Side-chain swaps in a nanobody against an SRPBCC domain protein

The starting design is a 123-residue nanobody modelled against a ligand-binding SRPBCC domain-containing protein from Verrucomicrobiota. It lies across a helix near the target's C-terminus, with CDR3 reaching onto neighbouring strands. All structures and outcomes here come from computation, and none from measurement.

Target sequence: MATRTHILERTTHVPRPLAEVFPFFANARNLERITPPGMGFRIASAHPLDMKRNLMIDYQLRIAGIPLRWRSQIAEWDPPHSFTDVQVTGPYAEWVHRHEFHAEGEHTIMCDVVRYSLPFGVLGNLALPFVKRQLRDIFDYRELAIRCLFSQPTPSQ

Starting nanobody: QVQLVESGGGLVQAGGSLRLSCAASGSISDDNFMGWYRQAPGKERELVAAITYGGITAYADSVKGRFTISRDNAKNTVYLQMNSLKPEDTAVYYCNFEKSTGGSRYSERDAYWGKGTPVTVSS

Computed backbone of the complex, before any changes:
């Protein structure tokens, strides 16, 4: 039976100009700052990471207390407008995460679009409610953390 | 239409504690964020803490470990427990309520603000 694909979409309004917002995401180590602390998320790659197409990034994290490793590849890199990371090795059968950034005056509209599927076919679908809850919590935290980091207004009136 | 009423501000000595409250009324949906911003004189307004309806919290680095946000969904009320207060915490604190629209590419949030409650921390 074919594995079912799911979509998660999020829009975050960031009250800072695109020129300030995109560089935060261009530094892969900042992902640690916007991931829930309980996941123990860490970049495992020892070398400096220059964001570019085909870059491989290794992570360590916990899901429900279980440690695991994740490898991502930057499949698309179009600064300051968008980039896409895909899972190479990890807990999903498919994971494609598109990041879009749209300037709106002195603000930035940030859009996350995640296409994912679970391994193990029909058995994977039994875990779907748990996975959806976990992803909701991760992206809720991400949105709030971004707002905390960028909550300072610009000098404009 | 949502109205927000803050309370709990005041004057306190450094090292002291205050508890802010904000009650929301009107057209309340279950899918909302509530939070606290602050603005000191001559400074930019900054997000202090926020909490989702489901209890996911986030904090500014300057207040982590000292401030705790919580909410009572039955009363549509958010609280900010402020411990180990410092003079740099002096500001007007504003309650914020926003409806989360999750899953929308270009969604706008309906944002509502309280009138603010002043907090002064003396040295």

Numbering is sequential along each chain and follows no antibody scheme. Binder Phe33, Ala50, Thr52 and Ala58 surround Leu144 of the target helix, while binder Ile56 rests on target Asp137, Asp140 and Tyr141. Binder Glu98 and Arg109 form salt bridges with target Arg147 and Glu143, respectively. Each variant is made from the best design so far, called the parent.

The variant p.Ser104Arg replaces a CDR3 serine that grazes target Thr11. The model suggests that the swap leaves affinity about where it was, so the parent stays. The arginine only brushes target Glu9, and probably gains little because the opposite charges form no steady pair.

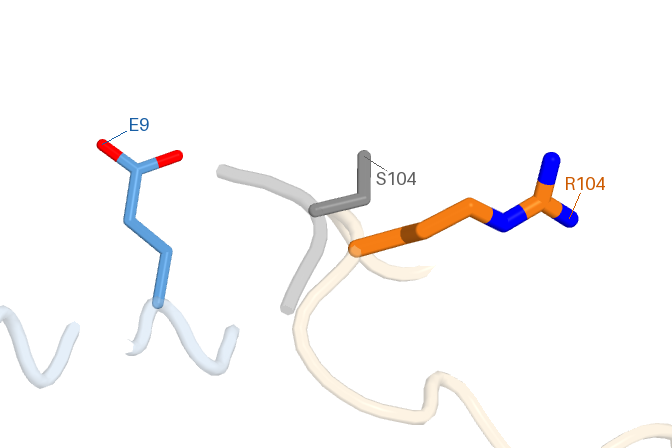
The p.Ser104Arg swap near target Glu9, with the old binder laid onto the new pose, the old side chain gray, the new one orange and target residues blue. Dashes in these pictures mark polar contacts in a single prediction; the discussion ignores those that don't recur across predictions.

In p.Ser100Lys, the old CDR3 serine has no steady target contact. The swap is likely beneficial for binding, and it is carried forward. Lys100 forms a salt bridge with target Asp140, which appears to outweigh its closeness to the positive target Arg10.

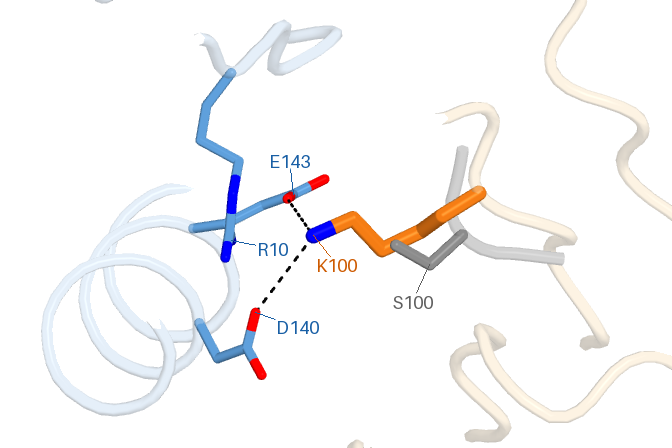
The p.Ser100Lys swap with target Arg10, Asp140 and Glu143.

The swap p.Thr52Trp enlarges a CDR2 residue that rests against target Asp140 and Leu144. Predicted binding is far weaker than in the parent, and the swap is dropped. The model finds no reliable placement for this nanobody, plausibly because an indole ring cannot fit so close to the helix.

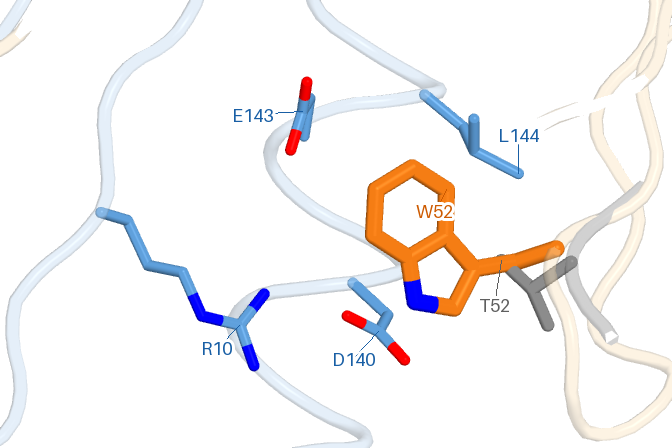
The p.Thr52Trp variant laid onto the parent's pose, with target Arg10, Asp140, Glu143 and Leu144.

The variant p.Phe33Ser + p.Ala58Val + p.Tyr106Phe + p.Ser107Thr alters all three CDRs. In the parent, Phe33 covers target Glu143 and Leu144, Ala58 meets that same leucine, and Ser107 grazes target Thr11. Tyr106 lies against target His102, Ile109 and Cys111, hydrogen bonding to the histidine. The computed result is a large loss of binding, and the parent stays. No dependable pose emerges. Losing the ring at 33 or the hydroxyl at 106 could matter, but the four effects cannot be separated.

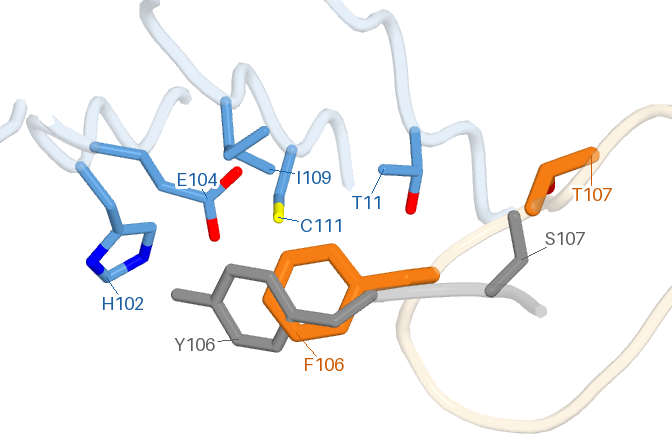
The p.Tyr106Phe and p.Ser107Thr swaps with target Thr11, His102, Glu104, Ile109 and Cys111.

The swap p.Arg109Ser removes a CDR3 arginine that pairs with target Glu143 but also sits near target Arg147. The model suggests that affinity is roughly unchanged, and the arginine is retained. Serine makes no lasting contact, while binder Glu46 now touches target Gln152. Losing an attraction and a repulsion together may come out about even in this parent.

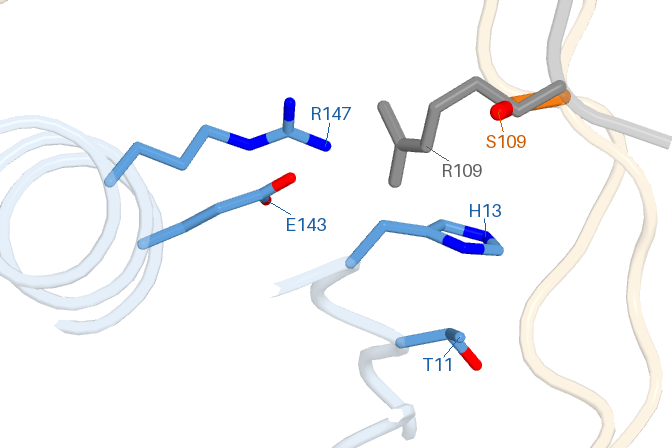
The p.Arg109Ser swap with target Thr11, His13, Glu143 and Arg147.

The variant p.Ala50Phe + p.Glu98Lys + p.Gly103Arg + p.Tyr106Lys adds bulk to CDR2 and positive charge to CDR3. Beforehand, Ala50 touches target Leu144, Glu98 pairs with target Arg147, Gly103 skims target Glu9, and Tyr106 occupies the patch around target His102. The combination is likely detrimental to binding and is set aside. Phe50 still meets the leucine, and Arg103 only skims the glutamate. Lys98 pairs with target Glu143 but lies near target Arg147, and Lys106 loses the tyrosine's contacts. That repulsion and the lost packing are both possible causes.

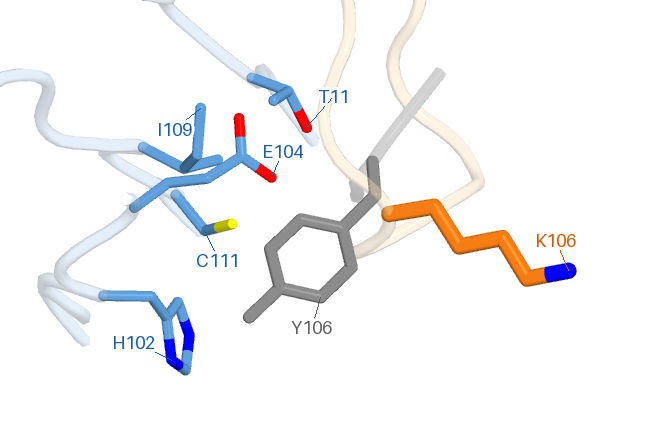
The p.Tyr106Lys swap with target Thr11, His102, Glu104, Ile109 and Cys111.

In p.Ala111Glu, an acid replaces a CDR3 alanine with no regular partner on the target. Modelled binding is stronger than in the parent, and this variant takes its place. Glu111 makes no steady contact either. Binder Phe33 shifts from target Glu143 to Arg147, and binder Glu46 hydrogen bonds to target Gln152. The effect may be indirect, as the contacts do not clearly explain it.

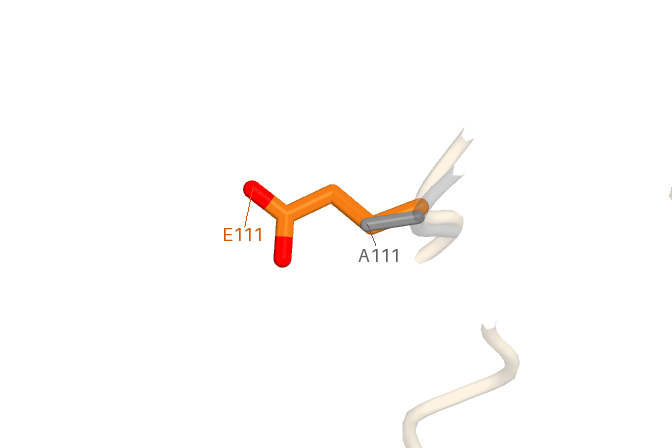
The p.Ala111Glu swap, with no target residue close enough to be drawn.

The swap p.Ile56Ser shrinks the CDR2 side chain that spans target Asp137, Asp140 and Tyr141. The predicted result is a large loss of binding, so isoleucine stays. Of those three residues, serine reaches only the tyrosine. A small polar group probably cannot replace the nonpolar surface that isoleucine lays along the helix.

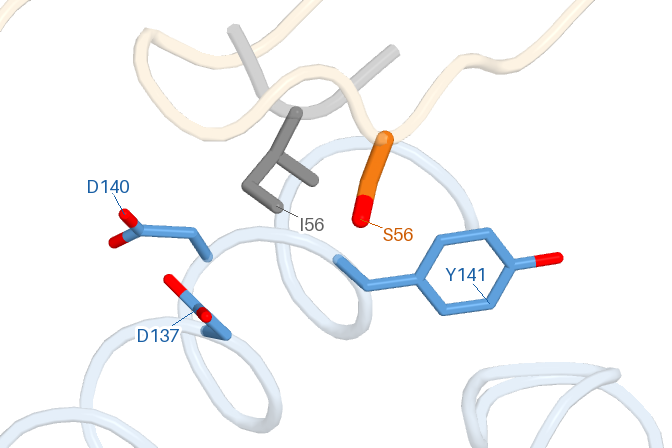
The p.Ile56Ser swap with target Asp137, Asp140 and Tyr141.

The variant p.Arg109Ala truncates an arginine that now hydrogen bonds to the backbone of target Thr11, besides pairing with target Glu143 near Arg147. The model suggests lower affinity than before, and the swap is not kept. Alanine has no steady contact, and binder Arg105 loses its links to target Thr11 and Glu100. The contrast with the neutral serine swap may reflect the arginine's additional role in this parent.

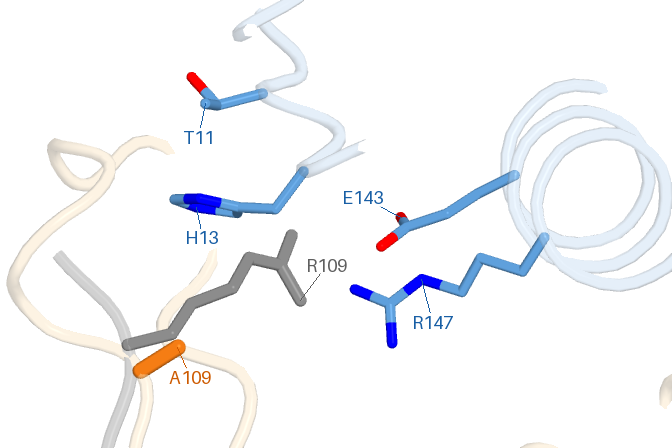
The p.Arg109Ala swap with target Thr11, His13, Glu143 and Arg147.

In p.Arg105Asn, the old CDR3 arginine makes a backbone hydrogen bond to target Thr11 and a salt bridge with target Glu100, close to target Arg98. The swap is likely detrimental to binding, and the parent stands. Asparagine keeps only a glancing contact with the threonine, so the loop presumably loses some of its hold on the strands.

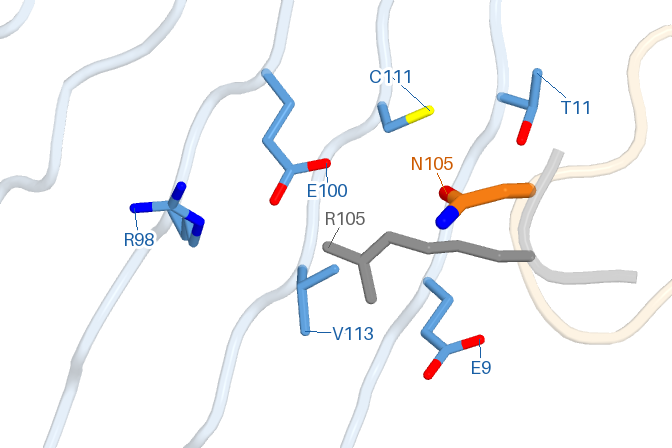
The p.Arg105Asn swap with target Glu9, Thr11, Arg98 and Glu100.

The swap p.Ile56Leu moves a methyl branch in the side chain lying on target Asp137, Asp140 and Tyr141. Binding is predicted to be far weaker than in the parent, which is retained. Leucine touches target Pro36, Asp137 and Tyr141 but misses Asp140, and binder Leu47 loses its backbone hydrogen bond to target Ser151. Since the two isomers are similarly hydrophobic, shape seems to matter here.

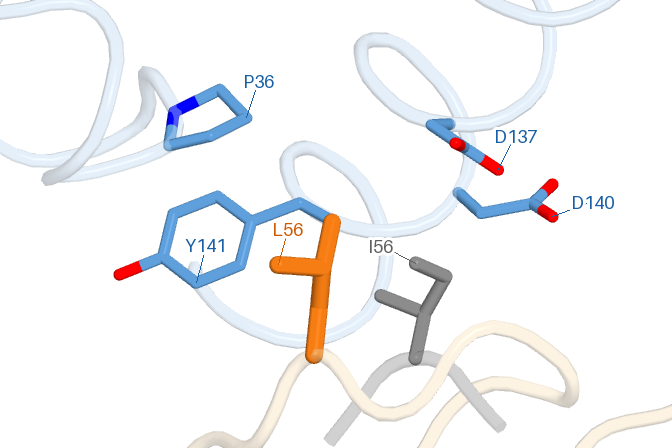
The p.Ile56Leu swap with target Pro36, Asp137, Asp140 and Tyr141.

The variant p.Thr52Ser trims a methyl group from the CDR2 threonine that contacts target Asp140 and Leu144. The computed result is a gain in binding, and this becomes the parent. Serine keeps only the aspartate contact, while binder Phe33 gains contacts with target Asp140 and Glu143, although some hydrogen bonds elsewhere disappear. A smaller residue may let that ring settle against the helix, which would also fit the poor result with tryptophan.

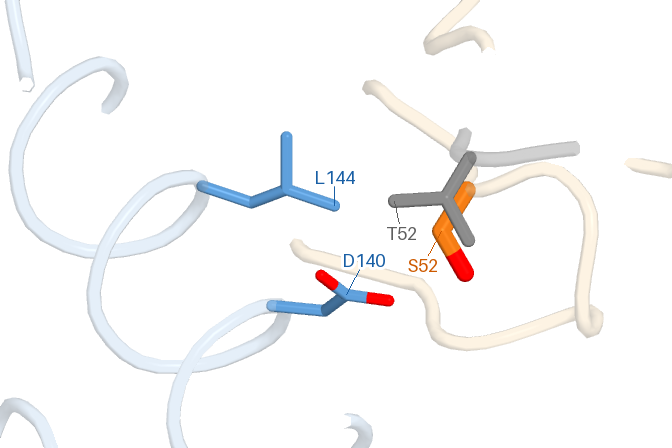
The p.Thr52Ser swap with target Asp140 and Leu144.

In p.Ile56His, a flat, polar ring replaces the isoleucine on target Asp137, Asp140 and Tyr141. The model suggests much lower affinity, and the swap is discarded. Histidine retains only target Asp137, and binder Ala50 loses touch with target Leu144. The ring apparently cannot follow the helix surface as isoleucine does.

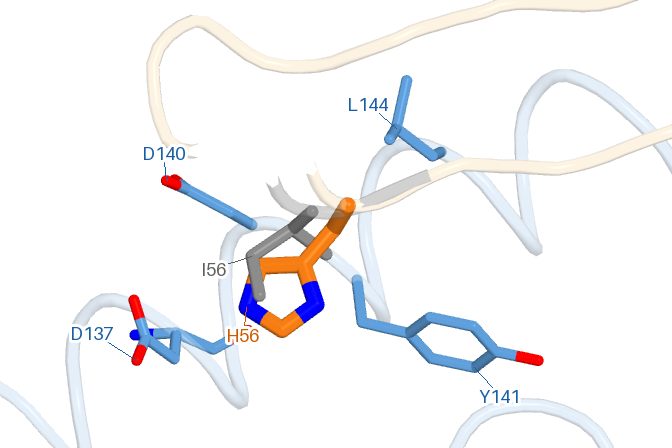
The p.Ile56His swap with target Asp137, Asp140, Tyr141 and Leu144.

The swap p.Glu98Leu removes a CDR3 charge that pairs with target Arg147 but now also lies near target Glu143. It is likely beneficial for binding and is carried forward. Leucine only brushes those two residues. Binder Leu47 forms a backbone hydrogen bond with target Ser151, and binder Tyr106 moves from target His102 to Thr11. With both charges nearby on the target, either sign at 98 can meet repulsion, so a neutral residue may fit more easily.

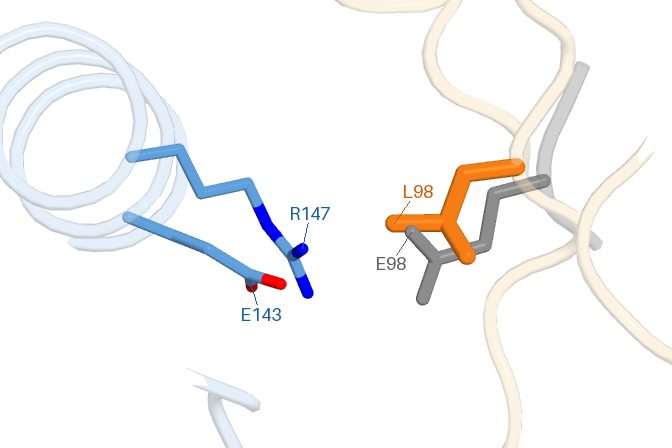
The p.Glu98Leu swap with target Glu143 and Arg147.

The variant p.Asp31Arg + p.Phe33Leu + p.Gly54Ile + p.Leu98Arg changes every CDR. In the parent, Asp31 grazes target Arg136, and Phe33 covers target Asp140, Glu143 and Leu144. Gly54 has no steady contact, and Leu98 brushes target Glu143 and Arg147. Predicted binding is far weaker than in the parent, and none of the swaps is kept. The model cannot place the variant with confidence. New arginines near target arginines, or loss of the aromatic ring, could be responsible, but no single swap can be blamed.

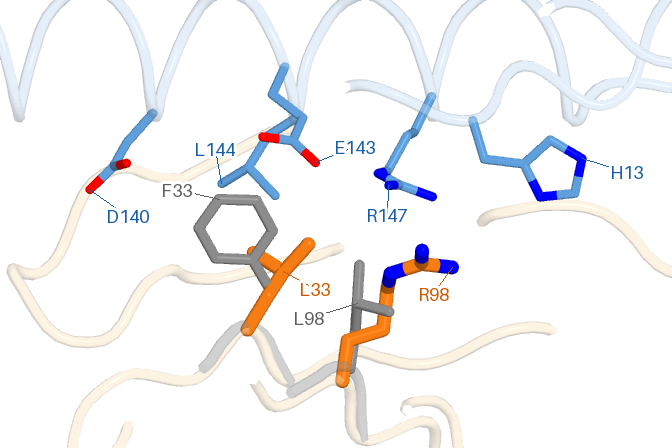
The p.Phe33Leu and p.Leu98Arg swaps laid onto the parent's pose, with target Asp140, Glu143, Leu144 and Arg147.

The swap p.Ile56Lys puts a flexible, charged chain where isoleucine meets target Asp137, Asp140 and Tyr141. The modelled result is a large loss of binding, and the parent stays. Lysine lies against target Asp137 and forms a salt bridge with it, but leaves the other two residues. The ion pair appears to be poor compensation for a close fit.

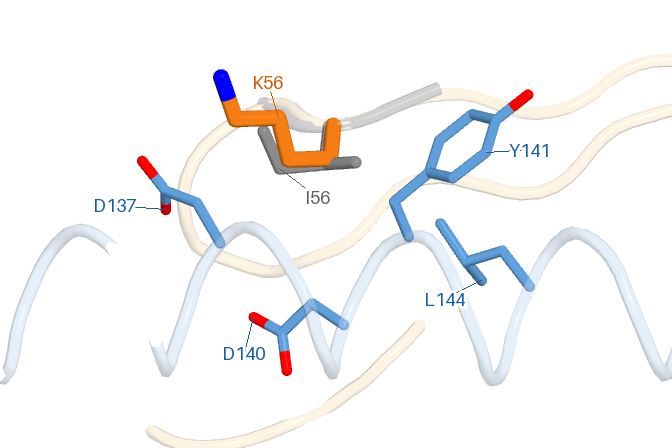
The p.Ile56Lys swap with target Asp137, Asp140, Tyr141 and Leu144.

The variant p.Ala58Val + p.Tyr59Arg + p.Ser104Gly + p.Arg109Ala alters CDR2 and CDR3. Beforehand, Ala58 touches target Leu144, Tyr59 grazes target Cys148, Ser104 makes a backbone hydrogen bond to target Thr11, and Arg109 no longer has a steady partner. The model suggests higher affinity than before, and all four swaps are kept. Val58 reaches target Tyr141, Leu144, Ala145 and Cys148. Arg59 still only grazes the cysteine, Gly104 bonds backbone to backbone with the threonine, and Ala109 has no lasting contact. Fuller packing by valine is a plausible contributor, and an idle Arg109 may now be cheap to lose. No swap is isolated, however, and Val58 also appeared in a combination that fared badly.

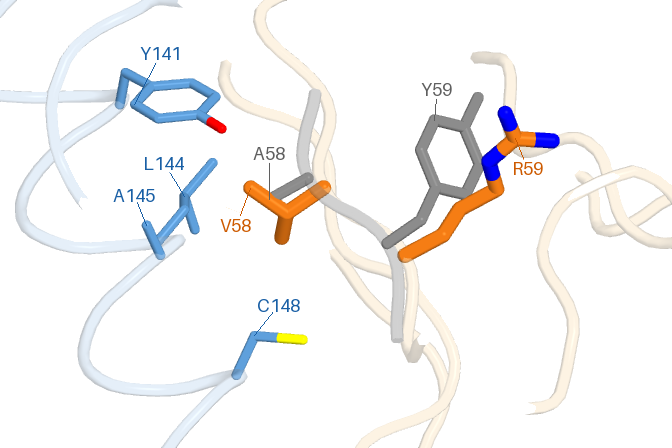
The p.Ala58Val and p.Tyr59Arg swaps with target Tyr141, Leu144, Ala145 and Cys148.

This variant is the best design overall and is predicted to bind far better than the start, with a confidently modelled interface. It carries p.Thr52Ser + p.Ala58Val + p.Tyr59Arg + p.Glu98Leu + p.Ser100Lys + p.Ser104Gly + p.Arg109Ala + p.Ala111Glu.

Final nanobody: QVQLVESGGGLVQAGGSLRLSCAASGSISDDNFMGWYRQAPGKERELVAAISYGGITVRADSVKGRFTISRDNAKNTVYLQMNSLKPEDTAVYYCNFLKKTGGGRYSEADEYWGKGTPVTVSS

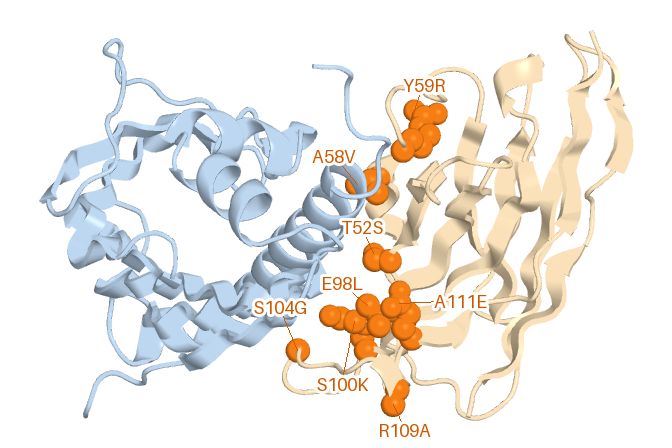
The whole final complex, with the target pale blue, the binder pale orange and the side chains that differ from the start as orange spheres.

The predictions favor a binder that fits closely along the target helix from Asp137 to Cys148. The clearest preference is for isoleucine at binder position 56, where serine, leucine, histidine and lysine all cost heavily. Position 52 does best with a small residue, and position 98 with neutral leucine. Binder Phe33 and Val58 cover target Leu144, although the evidence for each comes only from combined swaps.

Around this core, the predictions favor complementary charges. In the final model, binder Asp31, Glu44 and Glu111 pair with target Arg136, Arg16 and Arg147, respectively, while binder Lys100 and Arg105 pair with target Glu143 and Glu9. Binder Gly104 and Tyr106 hold the target strand from Thr11 to His13. The changes to avoid are bulk at 52, replacement of Ile56, loss of Arg105 and, more tentatively, a charge at 98 or loss of the aromatic side chains at 33 and 106.